The surface covered by this 92-residue minibinder lay along the helices of a hemerythrin-like domain-containing protein from Defluviicoccus sp. It combined aromatic and aliphatic side chains with acidic and basic ones.

Target sequence: MNVGRLEWSDHLRTGIGQLDDGHKELIDLYNRIVWLCGHDPSRSDLCERIRSFVNYGRHHFRQEEEYMIELHYPDYVSHKLEHDRLLQDAEDFIENLGGSLQLSEGEAILKYFRHWLLRHIATDDKKLKDFSVASAT

Starting binder: GPAEVLAELEAAESIREFLRLIGENVAGEVDDEELEEHIDVAEALAGLDFSEDFFRRFNENFILSYLPDLDPEDVRRYGEAHARLVARLRAR

Predicted complex (target, then binder):
Amino acid sequence: MNVGRLEWSDHLRTGIGQLDDGHKELIDLYNRIVWLCGHDPSRSDLCERIRSFVNYGRHHFRQEEEYMIELHYPDYVSHKLEHDRLLQDAEDFIENLGGSLQLSEGEAILKYFRHWLLRHIATDDKKLKDFSVASAT
Amino acid sequence: GPAEVLAELEAAESIREFLRLIGENVAGEVDDEELEEHIDVAEALAGLDFSEDFFRRFNENFILSYLPDLDPEDVRRYGEAHARLVARLRAR
Repeated sequence: MNVGRLEWSDHLRTGIGQLDDGHKELIDLYNRIVWLCGHDPSRSDLCERIRSFVNYGRHHFRQEEEYMIELHYPDYVSHKLEHDRLLQDAEDFIENLGGSLQLSEGEAILKYFRHWLLRHIATDDKKLKDFSVASAT
Repeated sequence: GPAEVLAELEAAESIREFLRLIGENVAGEVDDEELEEHIDVAEALAGLDFSEDFFRRFNENFILSYLPDLDPEDVRRYGEAHARLVARLRAR
């Protein structure tokens, strides 16, 4: 087992409180699954925790999308498309595995989530942050 | 250019070969350890019963992590090449 933790750092900060809180919670939920992988999880426990992570991600994406609508964000459609693609991938993964995961499968999906989350915050969410700052002036 | 990269990708005979070509020709300055981790993940997932569309998007997400401004049509073509490779390997 060799899945790395995520650490919150200031360069991930958007300055938009509810988005920053959501990113911190996603990171915390991800790290709890990493801990579980290191502590001999049952297959059903692992699957349930990954499902909970995905459900919170859906909630967080909805909050971002509502904020983008509030701002009249011009890149709303492309940003939402990235959310929808990840959620579809995660749902396909969970459905195809029948409600339980082997440890190696859980580790694979966690690496996928890690890469996606870091990229999304550093690119799509940074663009949203930059637009929100420019619009306030 | 992009046509030559696509031809090399279509000729790849393993997930590792394919993703090294992506790292070398498309993603640019990908850290070697991070590329190896992505390759290990892709090989693990290729053994599972996921759709070709899942693998297409999986590869697109990897590429976009490093080159978010890449031409969307090129990203789509590289993702489709990845899905075709997975299908070929499964047929063995």

From the binder's third helix, V41 rested against target K111, and A44 and L45 against target A108. The following loop reached target E105, F93 and N96, while the fourth helix met target R85, D89, D92 and Y112. All structures and binding effects described here were computed, and none was measured.

## Mutant 1: A44S, L48R, R57V, L64K

In the starting binder, A44 touched target A108, L48 touched target E105, and L64 grazed target E82 and R85. Binder R57 lay against target R85 and formed salt bridges with D89 and D92.

Predicted affinity went down. No reliable bound arrangement emerged, so the cause was uncertain, although valine could not have kept the salt bridges. The starting design was retained.

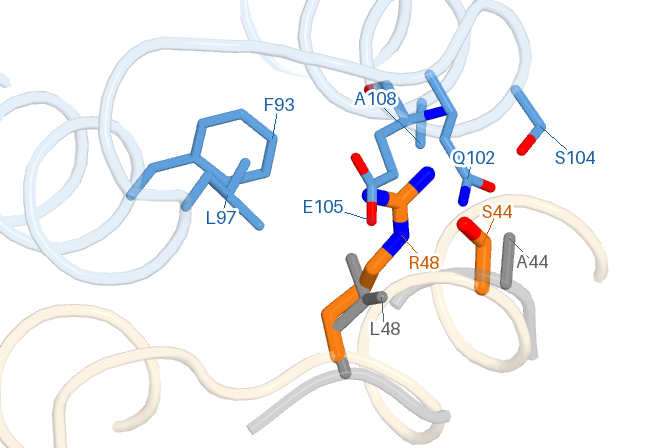
L48R and A44S overlaid on the earlier pose near target E105 and A108, with old side chains gray, new ones orange and target residues blue. Throughout, dashed lines are the polar contacts of just the one model drawn; the text follows the consensus of the predictions, so the two can differ.

## Mutant 2: F50L

Binder F50 sat in the loop, its ring against target F93 and N96. Bearing F50L, the binder was predicted to bind far more strongly, and it became the best design so far.

L50 contacted target F93 and L97. Binder L48 also gained target A108, and binder F54 gained target D92 and F93. The smaller, flexible leucine probably fitted this hydrophobic patch better and let its neighbours settle closer.

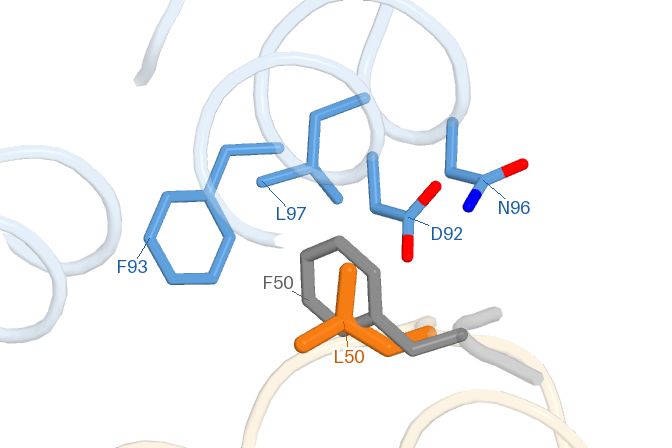
F50L beside target D92, F93, N96 and L97.

## Mutant 3: H38Y, V41H, D49F, L50F

On the third helix, H38 brushed target H115, and V41 nestled against target K111, Y112 and H115. In the loop, D49 skimmed target N96 and L97, and L50 met target F93 and L97.

Adding these mutations was expected to make binding much weaker, and the binder could not be placed with confidence. Undoing F50L probably contributed, and polar histidine may have fitted poorly in valine's place.

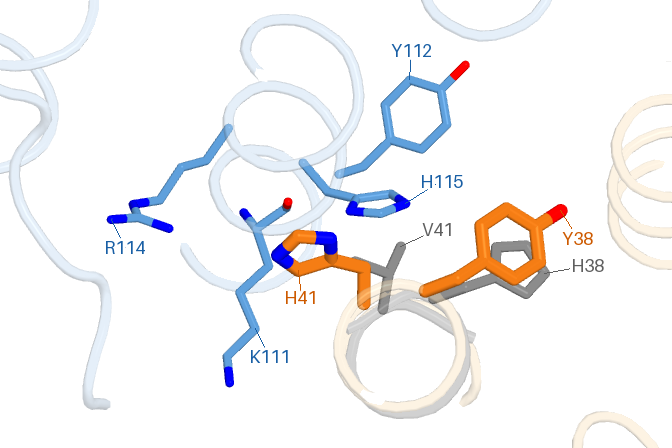
V41H and H38Y overlaid on the earlier pose near target K111, Y112 and H115.

## Mutant 4: A44T

Binder A44 pressed its methyl group against target A108. With A44T, predicted affinity was compromised.

T44 reached target E105 as well as A108, but the binder shifted. Despite some new contacts elsewhere, its V41 lost target Y112 and H115, and its L45 lost target F93. The branched threonine may have needed more room than this close approach allowed.

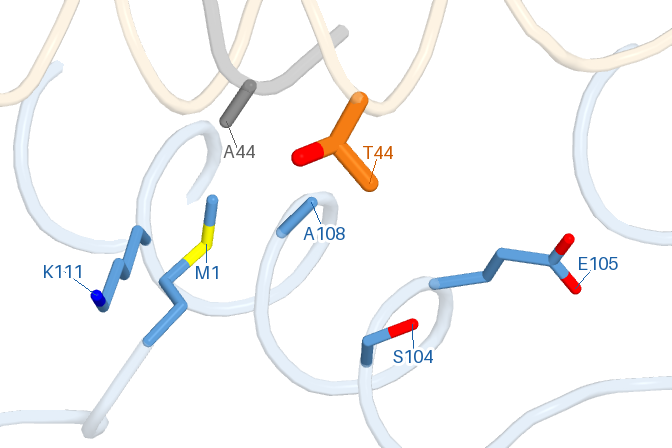
A44T beside target M1, E105, A108 and K111.

## Mutant 5: P2V, L50F, R57K, R88A

Binder P2 and R88, in the first and fifth helices, had no lasting target contact. L50 touched target F93 and L97, and R57 paired with target D89 and D92.

Modelled target engagement was greatly reduced relative to the best design so far. F50 traded target L97 for N96, and K57 held no steady contact, while binder E34 and Y66 picked up target R119. The restored ring probably hurt, and lysine, though positive, apparently lacked arginine's reach to both aspartates.

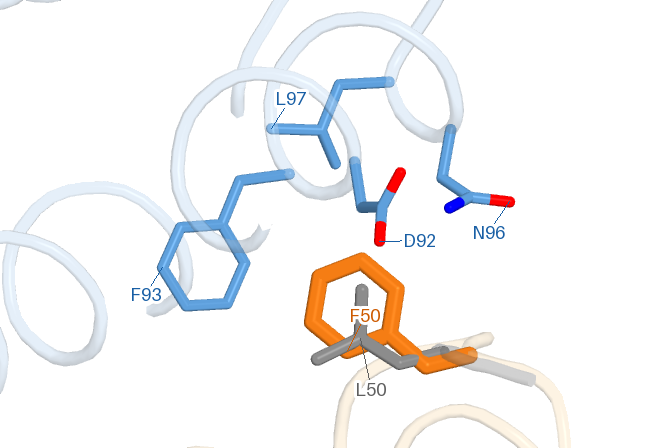
L50F beside target F93, N96 and L97.

## Mutant 6: E37M, L45K, F54W, R57I

Binder E37 grazed target H115, and L45 lay among target F93, A108 and Y112. On the fourth helix, F54 covered target D89, D92 and F93, and R57 bridged the two aspartates.

Predicted affinity went sharply down, with no dependable model of the complex. A charge in a hydrophobic patch, an oversized ring and lost salt bridges were all plausible causes.

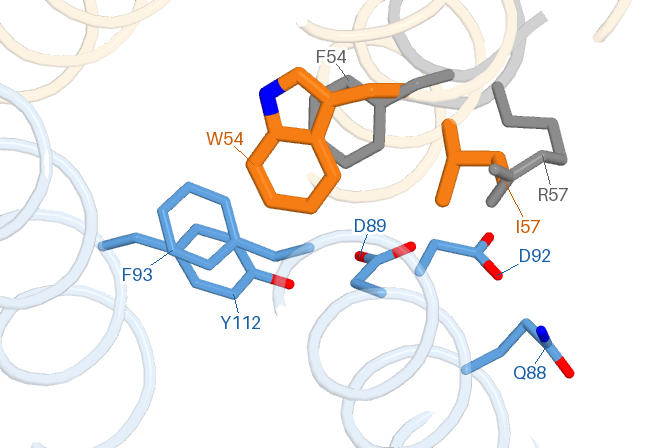
F54W and R57I beside target D89, D92, F93 and Y112.

## Mutant 7: H38W

Binder H38 made only glancing contact with target H115. Bearing H38W, the binder was predicted to bind less strongly.

Tryptophan did settle against H115, but binder F54 lost target D92, and binder N61 lost its hydrogen bond and packing with target R85. The larger ring seemed to buy one local contact at the expense of the fourth helix.

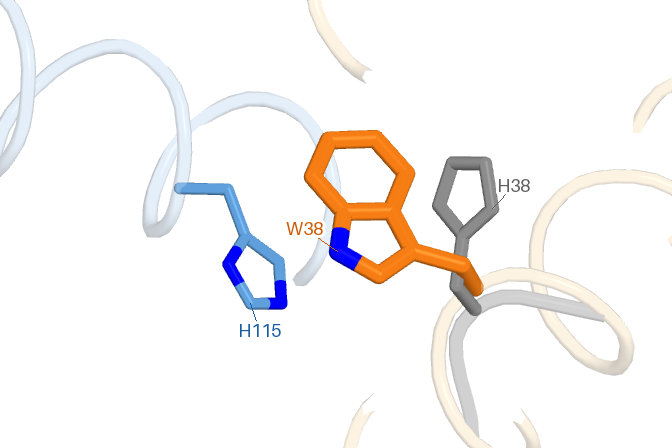
H38W beside target H115, with the old binder overlaid on the new pose.

## Mutant 8: E34D, E37D, L48K, Y66F

Binder E34, E37 and Y66 lightly touched the edge formed by target H115 and R119, while L48 leaned on target E105 and A108. Adding these mutations was expected to weaken binding greatly.

K48 formed a salt bridge with target E105 and touched L97, D37 met target K111, F66 met target H115, and D34 had no steady partner. However, the binder moved, separating its V41 from target Y112 and H115 and its A44 from target A108. The new contacts apparently did not repay that loss.

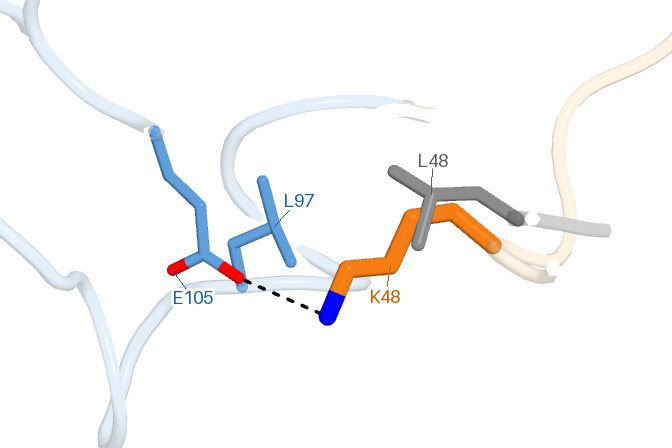
L48K beside target L97 and E105, with the old binder overlaid on the new pose.

## Mutant 9: F58P

Binder F58, within the fourth helix, rested on target Y112. With F58P, predicted affinity was severely compromised.

P58 still touched Y112, but binder N61 lost its hold on target R85. Proline lacks the backbone hydrogen bond donor a helix needs, so it probably distorted this segment while also offering less surface than phenylalanine.

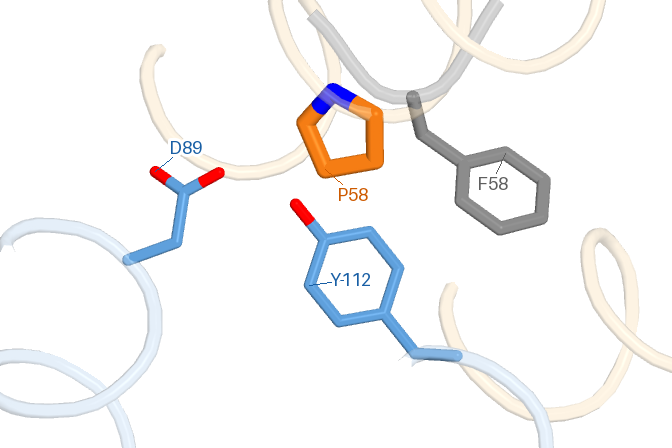
F58P near target D89 and Y112, with the old binder overlaid on the new pose.

## Mutant 10: L50I, F54Y, R57Y, F58E

Binder L50 and F54 shared target F93, R57 paired with target D89 and D92, and F58 lay on target Y112.

Modelled engagement fell far below that of the best design so far, and no trustworthy pose was found. Removing a positive charge and adding a negative one near the target's aspartates was probably unfavorable, though no single mutation could be blamed.

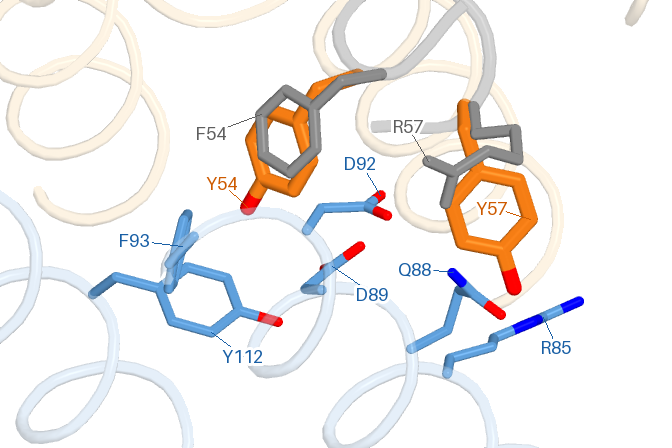
F54Y and R57Y overlaid on the earlier pose near target D89, D92 and F93.

## Mutant 11: S65G

Binder S65, on the fourth helix, only just reached target R119. Predicted affinity went down with S65G.

G65 made no steady contact, a change too small to explain the result. Glycine's flexibility may have made the helix less stable.

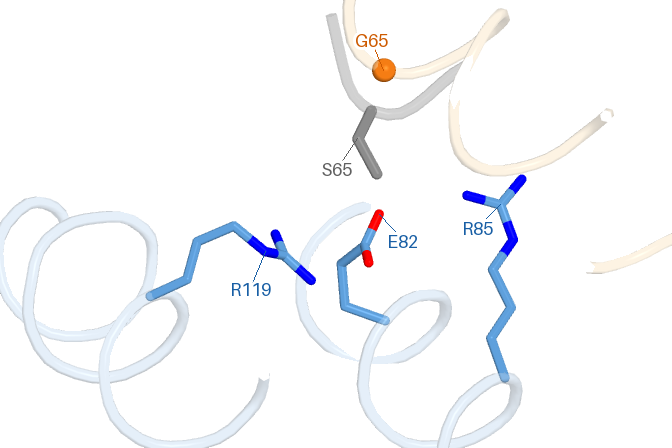
S65G near target E82, R85 and R119.

## Mutant 12: D49P

Binder D49 skimmed target N96 and L97 from the loop. Bearing D49P, the binder was predicted to bind with about the same strength, and the mutation was not carried forward.

P49 rested against target L97 without evident benefit. The loop presumably accommodated proline more easily than the helix had at position 58.

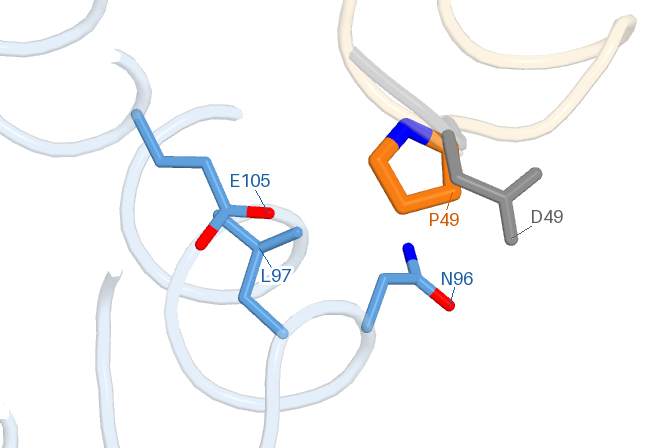
D49P beside target N96, L97 and E105.

## Mutant 13: V41I, D49E, F54I, S65T

Binder V41 contacted target K111, Y112 and H115, and F54 contacted target D89, D92 and F93. D49 grazed target N96 and L97, and S65 grazed target R119. Adding these mutations was expected to make binding much weaker.

In a shifted pose, I41 kept only target K111 and I54 only target F93. E49 made a backbone hydrogen bond with target N96, and T65 remained marginal. Binder R57 lost target D92, and binder N61 lost target R85, suggesting that the new shapes had unseated the fourth helix.

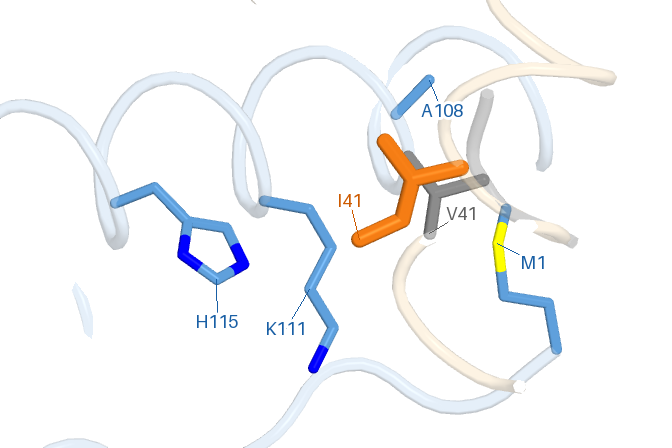
V41I near target A108, K111 and H115, with the old binder overlaid on the new pose.

## Mutant 14: E37I, L45Q, R57A, L64V

Binder E37 and L64 brushed target H115 and R85, respectively. L45 sat against target F93, A108 and Y112, and R57 bridged target D89 and D92.

Predicted affinity was badly compromised, and the binder's placement was unresolved. As in mutant 6, a polar residue at 45 and the loss of arginine at 57 were the likeliest causes, but their effects could not be separated.

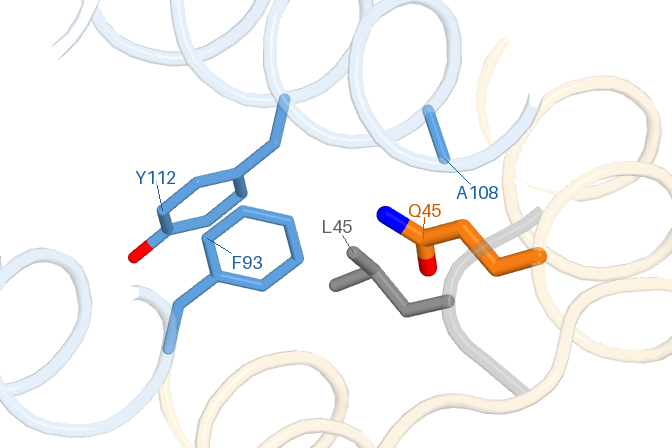
L45Q beside target F93, A108 and Y112.

## Mutant 15: F54I

Binder F54, which spanned target D89, D92 and F93, was now mutated alone. Modelled engagement was reduced relative to the best design so far.

I54 kept D92 and F93 but lost D89, although binder H38 gained packing with target H115. Isoleucine probably could not cover as much of the target helix as the flat ring had.

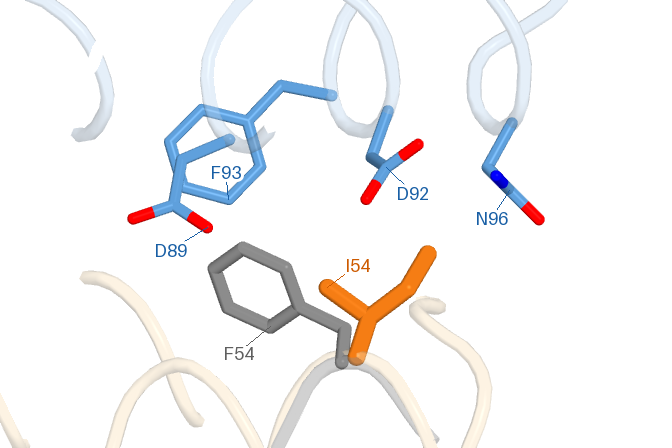
F54I beside target D89, D92, F93 and N96.

## Mutant 16: F54Y, R57L, L64M, S65D

All four positions lay on the binder's fourth helix. F54 and R57 both engaged target D89 and D92, while L64 and S65 lightly touched target R85 and R119, respectively.

Predicted affinity dropped steeply, leaving no convincing pose to inspect. Leucine could not form arginine's salt bridges, and tyrosine's added hydroxyl may have been hard to accommodate.

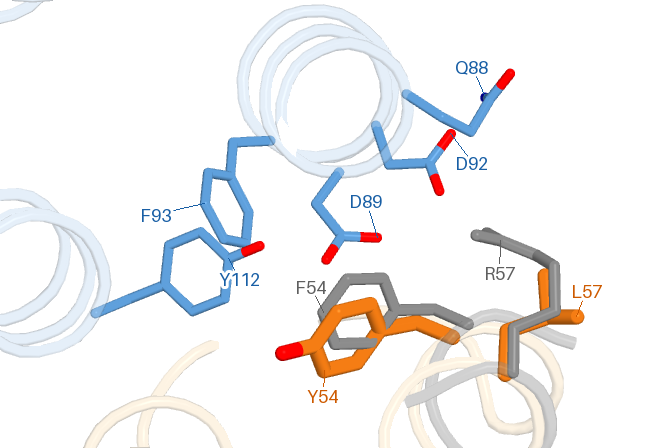
F54Y and R57L overlaid on the earlier pose near target D89, D92 and F93.

## Mutant 17: L21I, E37A, R77A, H82Y

Binder L21, in the second helix, and R77 and H82, in the fifth, had no lasting target contact. E37 grazed target H115. Bearing these mutations, the binder was predicted to bind more strongly, and all four were kept.

A37 still only grazed H115, and the other three stayed off the target, so the contacts did not explain the gain. Alanine's preference for helices or altered packing within the binder may have helped.

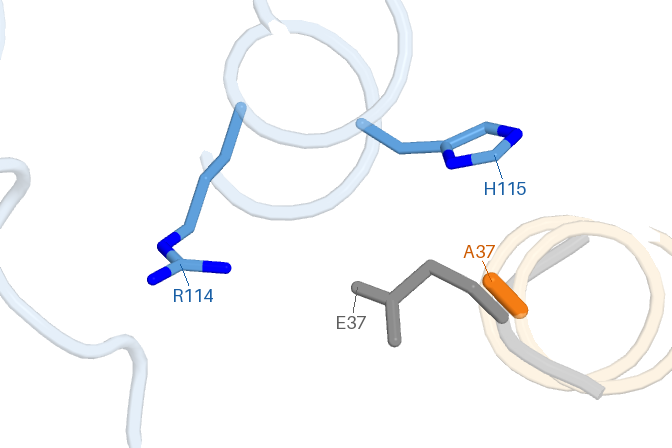
E37A near target R114 and H115.

## What the target favored

The best design overall was mutant 17, which carried F50L together with L21I, E37A, R77A and H82Y. Its predicted binding was far better than that of the starting design, and its interface was modelled with confidence.

Final binder: GPAEVLAELEAAESIREFLRIIGENVAGEVDDEELEAHIDVAEALAGLDLSEDFFRRFNENFILSYLPDLDPEDVRAYGEAYARLVARLRAR

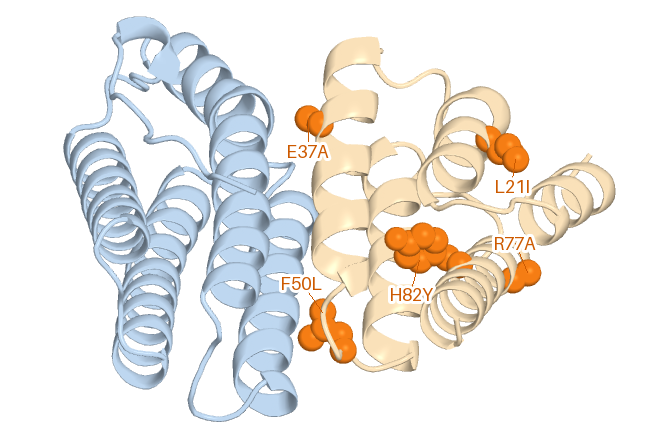
The final complex, with the target pale blue, the binder pale orange and side chains that differ from the start as orange spheres.

The predictions favored closely fitted hydrophobic side chains over target F93, L97, A108 and Y112. The clearest preferences came from single mutations in the binder: leucine over phenylalanine at 50, alanine over threonine at 44, and phenylalanine over isoleucine at 54. Binder V41, L45, L48 and F58 completed this surface.

Polar contacts flanked it, joining binder R57 to target D89 and D92, binder N61 to target R85, and binder E34 to target H115 and R119. Every mutant that replaced R57 fared worse, which argued for arginine there, although it was never changed alone.

The predictions disfavored proline at binder position 58, glycine at 65, tryptophan at 38 and, less directly, polar residues at 45. Above all, they favored keeping the third and fourth helices seated together over adding a contact that displaced either one.